Designing a minibinder against a WXG100 protein

A tryptophan in a loop stands out in this binding site, where the other residues all belong to helices. It is the W of the motif that names the target's family: the target is a WXG100 family type VII secretion target from Bacillota, possibly a single domain of the full protein.

Target sequence: MNGHVMMNSSMLKKEIMEMRQQMMKVKDSLKWMEERSAMLQEHWEGEAGTTWVNTFMEWLRMDTEHVTAMQEILDRAEQMGILLAAVEQNNIMRAQEV

Starting binder, a minibinder of 84 residues: HVLTLEEQKKLLDKYLRIARISAKAAQKKSARYEEILKLMEGIAESGDEEEVAEMKKEIKKLLNEVKEVLKKEKELVEAVMAEP

Predicted structure:
Amino acid sequence: MNGHVMMNSSMLKKEIMEMRQQMMKVKDSLKWMEERSAMLQEHWEGEAGTTWVNTFMEWLRMDTEHVTAMQEILDRAEQMGILLAAVEQNNIMRAQEV
Amino acid sequence: HVLTLEEQKKLLDKYLRIARISAKAAQKKSARYEEILKLMEGIAESGDEEEVAEMKKEIKKLLNEVKEVLKKEKELVEAVMAEP
Repeated sequence: MNGHVMMNSSMLKKEIMEMRQQMMKVKDSLKWMEERSAMLQEHWEGEAGTTWVNTFMEWLRMDTEHVTAMQEILDRAEQMGILLAAVEQNNIMRAQEV
Repeated sequence: HVLTLEEQKKLLDKYLRIARISAKAAQKKSARYEEILKLMEGIAESGDEEEVAEMKKEIKKLLNEVKEVLKKEKELVEAVMAEP
């Protein structure tokens, strides 16, 4: 019967907020590492160093895009949760009006 | 087909589980990337070829760990998506 937990708006909001904070922290870290890598590339003379740093920055950029996509999924989940909670609240109000 | 209220709740559950899987994977990869960046900075500052060789070896190990995190994430997400 833990289905009530899935429909509990307060618990859903908290879970979404926690995941959003986790994703924001990771995304900020990935961006900071990309900035540091770009500065390293400017100071690292030689073609071998440039190639290694370019490869690493590509990985950082790809993971930043993955986190952004997951933030979009989380946004959609939040929208769905709001709509489902509104439907549930309306059903409760109608039952009380009878 | 139009989704029922119960089907929408199941879809919401899938979204949240996928988001949680990916958040955990992103944290694991981010930790490895931070170690790799520190090693690359060390390589750029080192004048010792033996130290550079060891740091490059460690970078390769960390990249393999990232690849394993990606593989596991893909497997977990696909399993969630395959549920009815």

The loop tryptophan is the target's W44. The binder's long first helix runs from there, past the target's F56 and M33, to M80 and L84, while its second helix meets the target's W52 and W59. Each variant below makes one edit to the parent, meaning the best design so far. All structures and outcomes here come from a structural model, so they are plausible predictions that no measurement has checked.

1. What does K60->R do in the binder's second helix? The variant scores level with the parent, and the edit is not kept. Neither the lysine nor the arginine makes a lasting contact with the target. Both are long and positively charged, so the exchange probably leaves the interface with little to respond to.

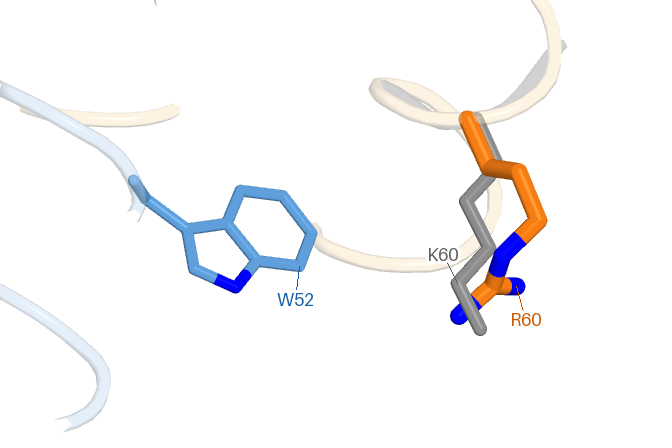
K60->R is shown near the target's W52, with the old side chain in gray, the new one in orange and target residues in blue. These views use one predicted model apiece and draw its polar contacts as dashes; the text counts only contacts that most of the models share.

2. How does the binder respond to E41->Q, late in its first helix? Predicted affinity decreases, so E41 stays. The glutamate forms a salt bridge with the target's R36, whereas glutamine, similar in shape but uncharged, rests against the target's L40 instead. Elsewhere, the binder's Y15 gains the target's R76, while its L16 and A44 lose the target's I16 and W44. The missing charge pair is the likeliest cause of the decrease, though these other shifts may contribute.

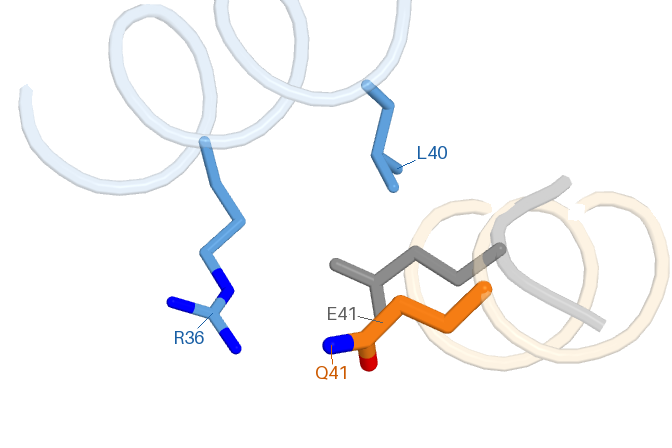
E41->Q is shown with the target's R36 and L40.

3. Does L5->I, near the binder's N-terminus, make a difference? Predicted affinity holds steady, and the parent stands. Isoleucine lies against the target's V87 just as leucine does, suggesting that this nonpolar contact is indifferent to where the side chain branches. A hydrogen bond also appears between the binder's E73 and the target's H66, with no evident benefit.

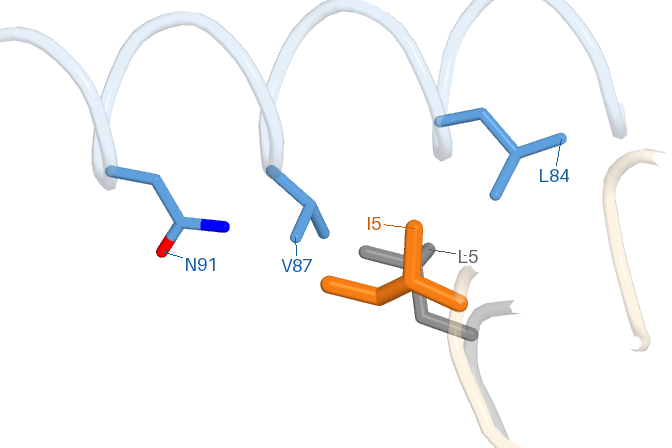
L5->I appears beside the target's L84, V87 and N91.

4. What follows from A23->F, midway along the first helix? The edit is computed to be neutral and is set aside. Alanine touches the target's M23, and the much larger phenylalanine finds no partner beyond that same methionine. The binder's L16 also loses touch with the target's I16. The ring seems to be accommodated without putting its extra surface to use.

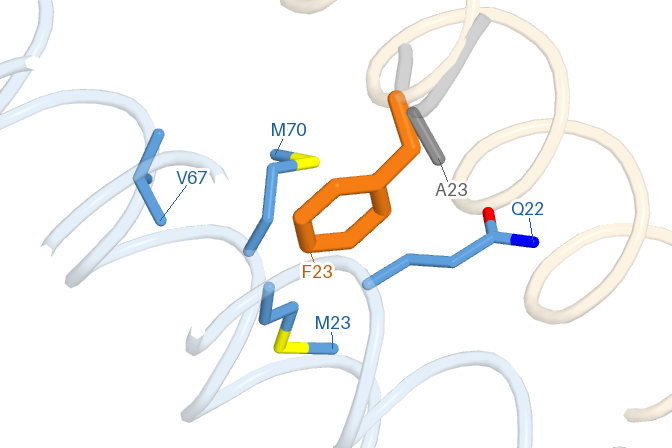
A23->F is drawn among the target's Q22, M23, V67 and M70.

5. How does L11->V fare, early in the same helix? It scores about the same as the parent, which keeps its leucine. Valine is a carbon shorter, yet still reaches the target's M80. Methionine has a flexible, nonpolar side chain, which may let it settle against either partner equally well.

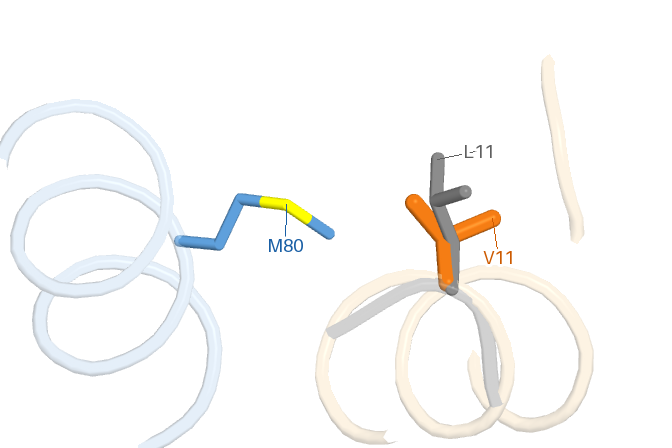
L11->V is shown next to the target's M80.

6. What comes of D13->V, which trades an acid for a nonpolar side chain? Predicted affinity is essentially unchanged, and the edit is dropped. The aspartate has no consistent partner on the target, and valine only grazes the target's M6. Meanwhile the binder's L11 loses its contact with the target's M80. Position 13 appears too peripheral for a small hydrophobic group to bury much surface.

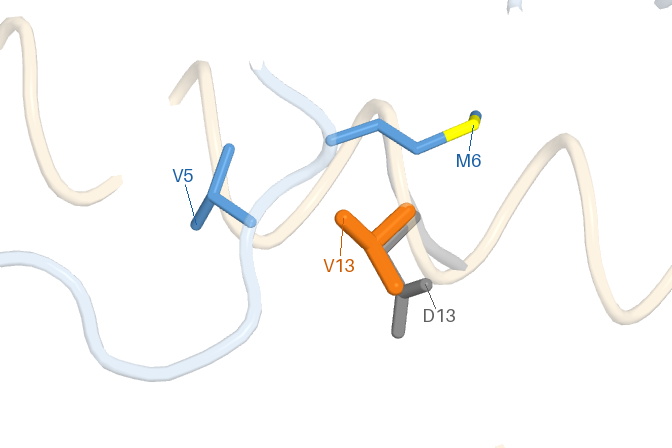
D13->V is seen with the target's V5 and M6.

7. What is the effect of Y15->L, which removes an aromatic ring from the first helix? The variant scores alongside the parent and does not replace it. Tyrosine leans on the target's M80, while leucine meets the target's I73 instead. One nonpolar contact apparently substitutes for another, so the model needs neither the ring nor its hydroxyl here.

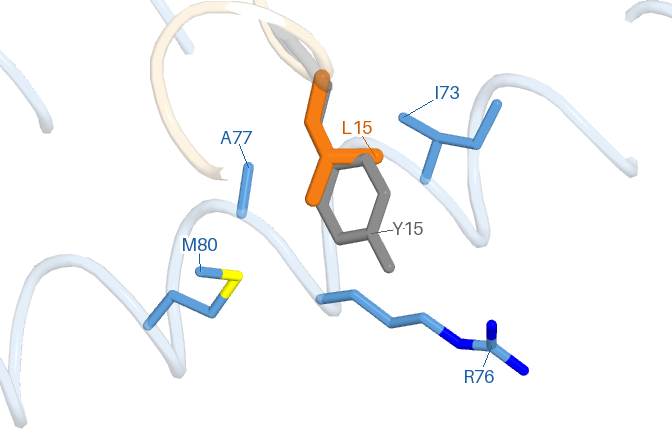
Y15->L is drawn with the target's I73, R76, A77 and M80.

8. Where does I36->K, in the later part of the first helix, leave the design? It scores far below the parent and is discarded. Isoleucine sits against the target's F56, an aromatic side chain that the binder's Y33, L37 and M40 also touch. With lysine, the model cannot place the binder reliably, so there are no new contacts to read. A reasonable inference is that this hydrophobic cluster cannot accommodate a charge, which is costly to take out of water.

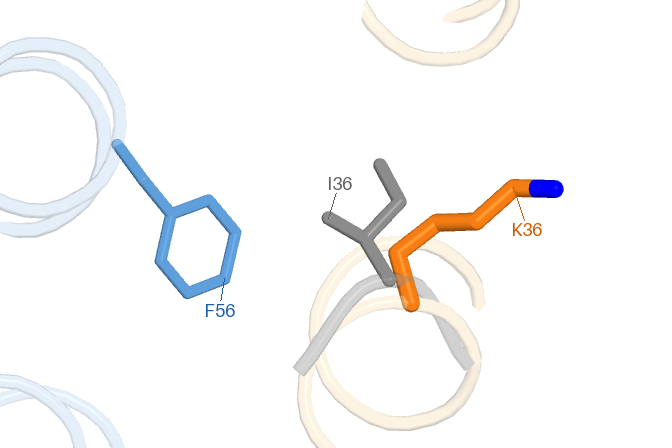
I36->K is shown with the target's F56.

9. What happens with A44->V, toward the end of the first helix? Predicted affinity barely moves, and alanine is retained. The binder's A44 touches the target's loop tryptophan, W44. Valine keeps that contact and adds the target's L40. There seems to be room for a larger side chain, but little reward for supplying one.

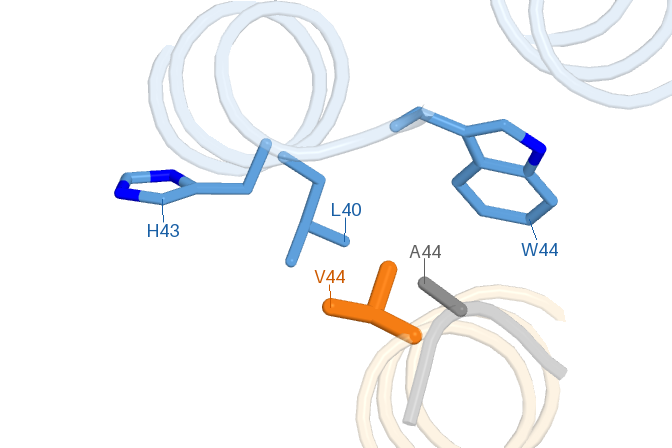
A44->V appears with the target's L40, H43 and W44.

10. Back at the N-terminus, how does L5->F compare? It is computed to be neither favorable nor unfavorable, so the parent carries on. Leucine meets only the target's V87, whereas phenylalanine spreads over L84, V87 and E88. With leucine, isoleucine and phenylalanine all scoring alike, this end of the helix may be too exposed for a wider contact to matter much.

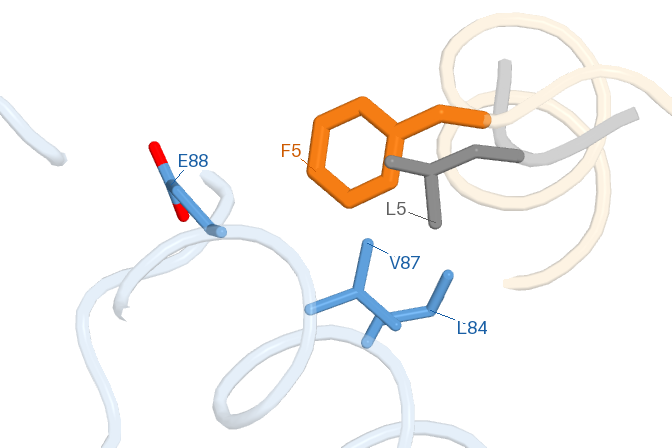
L5->F is displayed beside the target's L84, V87 and E88.

11. And what does Y15->W do, with its larger ring system? This variant scores on a par with the parent and is not carried forward. Tryptophan keeps the tyrosine's contact with the target's M80 and extends to R76 and A77. The binder's Q8 gains M80 too, but its L11 and L12 both lose it. Contact seems to be redistributed more than added, and position 15 accepts leucine, tyrosine or tryptophan without a clear preference.

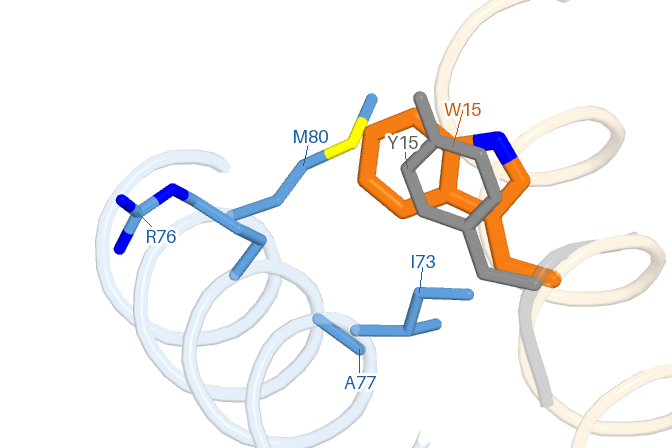
In this view of Y15->W, the target residues are I73, R76, A77 and M80.

12. What is the result of E34->A, which cuts a first-helix glutamate down to a methyl group? There is no appreciable change in predicted affinity, and E34 remains. The glutamate lies against the target's M33, which alanine only brushes. Unlike the binder's E41, this acid has no salt bridge to the target, which may explain why its charge can be spared.

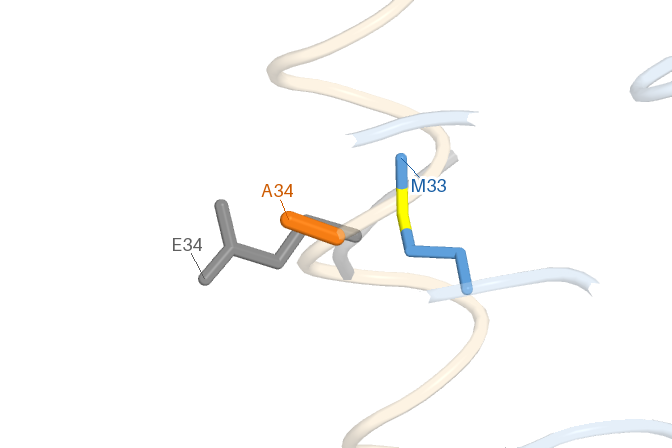
E34->A is shown beside the target's M33.

13. One helical turn earlier, what does S30->N do? Predicted affinity increases, and this variant becomes the parent. Serine makes only glancing contact with the target's V26, S29 and M33. The longer asparagine hydrogen-bonds to the backbone of V26 and settles against the target's L30 and M33, while the binder's A26 also comes to touch V26. The gain plausibly comes from filling a loose spot with a side chain whose polar end finds a partner.

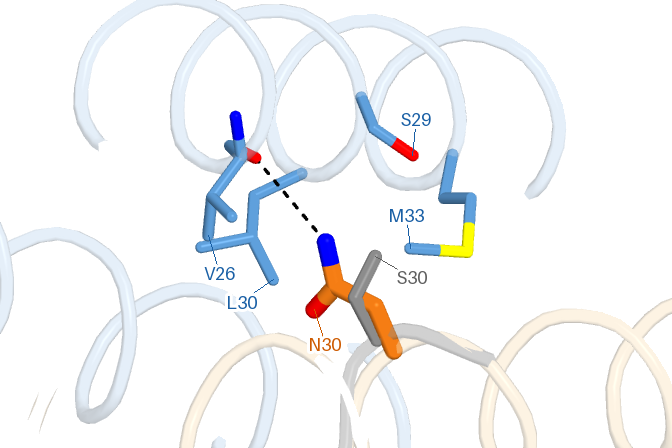
S30->N is drawn among the target's V26, S29, L30 and M33.

14. With N30 in place, how does A23->L fare? It scores far above the parent and takes over that role, carrying both edits forward. In this parent, alanine touches the target's Q22 and M23, and leucine keeps both while reaching M19. Elsewhere, the binder's M40 gains the target's W44, and its A26 loses the target's V26. Phenylalanine brings no such gain in variant 4, so the likely explanation is shape more than bulk: a branched aliphatic side chain may nestle between the methionines better than a flat ring. That comparison is imperfect, because the phenylalanine variant still has S30.

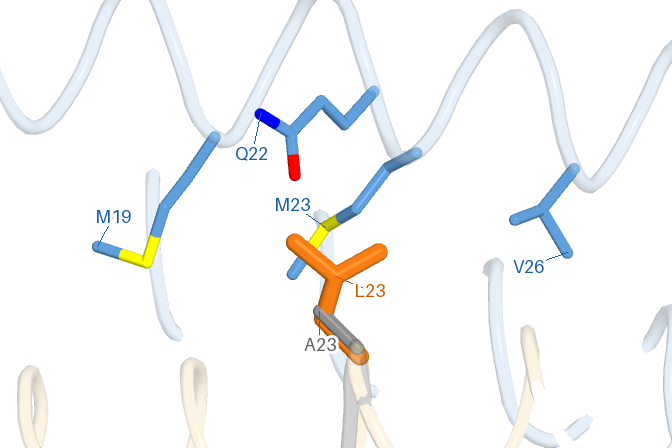
A23->L is shown with the target's M19, Q22, M23 and V26.

15. What does E34->L bring to this parent? Predicted affinity stays about where it is, and the edit is left out. Here the glutamate just skims the target's S29 and M33, while leucine lies against W32 and M33. The binder's L37 picks up W32 as well, and its L5 picks up the target's V87. However, the binder's N30 gives up its backbone hydrogen bond and its contacts with the target's L30 and M33, bonding to the target's S29 instead. The gains and losses may cancel, or position 34 may simply matter little, as the alanine variant suggests.

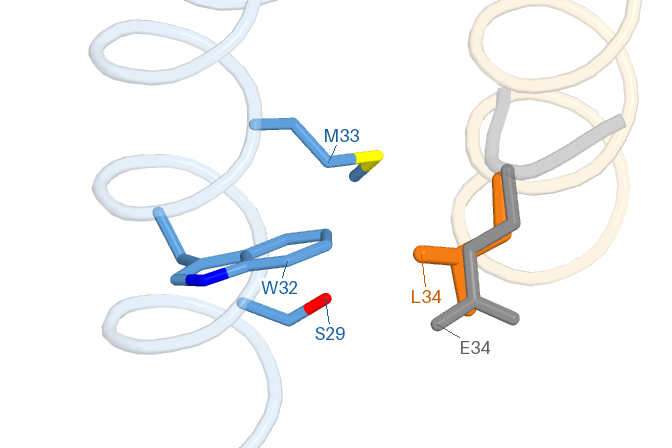
E34->L appears with the target's S29, W32 and M33.

16. How does the design respond to A44->K, which puts a charge late in the first helix? The edit is computed to be roughly neutral, and the parent is unchanged. Lysine keeps alanine's contact with the target's W44 and adds L40 and H43. The binder's D13 gains the target's V5, while its M40 loses W44. Since alanine, valine and lysine all serve, this is probably an edge position, where lysine can lay its carbon chain on the target and leave its charge in water.

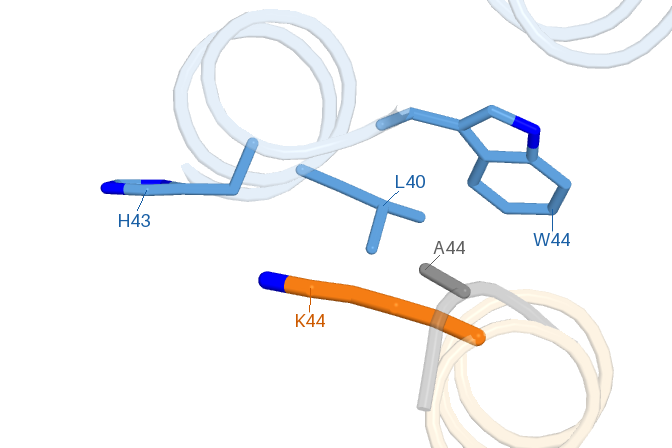
A44->K is drawn next to the target's L40, H43 and W44.

The best design overall is variant 14, which carries S30->N and A23->L. It scores far above the starting binder, and its interface is modelled with confidence.

Final sequence: HVLTLEEQKKLLDKYLRIARISLKAAQKKNARYEEILKLMEGIAESGDEEEVAEMKKEIKKLLNEVKEVLKKEKELVEAVMAEP

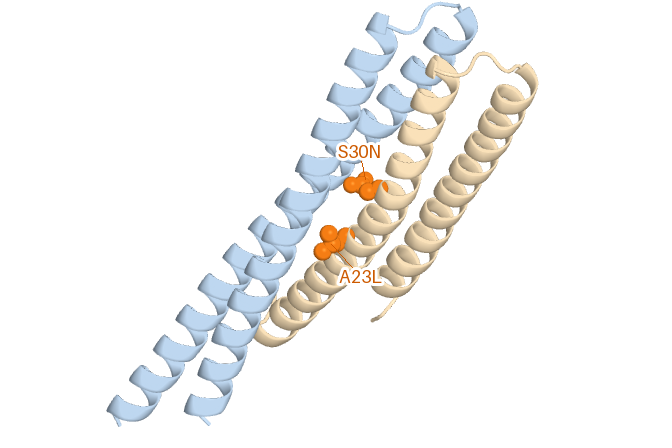
The whole final complex is shown with the target in pale blue, the binder in pale orange and the side chains that differ from the start as orange spheres.

For this target, the predictions favor a long helix with well-fitted nonpolar side chains and a few paired polar ones. The clearest preferences are for leucine at binder position 23, against the target's M19, Q22 and M23, and asparagine at 30, bonded to the backbone of the target's V26. They also favor a hydrophobic residue such as isoleucine at 36, against the target's F56, and glutamate at 41, opposite the target's R36.

Other modelled contacts are untested by any edit. The binder's Y33, L37 and M40 complete the cluster around the target's F56, and its K29 and R20 form salt bridges with the target's D63 and E15. Its L12 lies on the target's A77, M80 and L84, and its second helix covers the target's W52 and W59.

Binder positions 5, 11, 13, 15, 34, 44 and 60 tolerate the substitutions tried, and extra contact there brings no predicted gain. The changes the predictions disfavor are removing the negative charge opposite the target's R36 and, above all, placing a lysine in the hydrophobic cluster around its F56.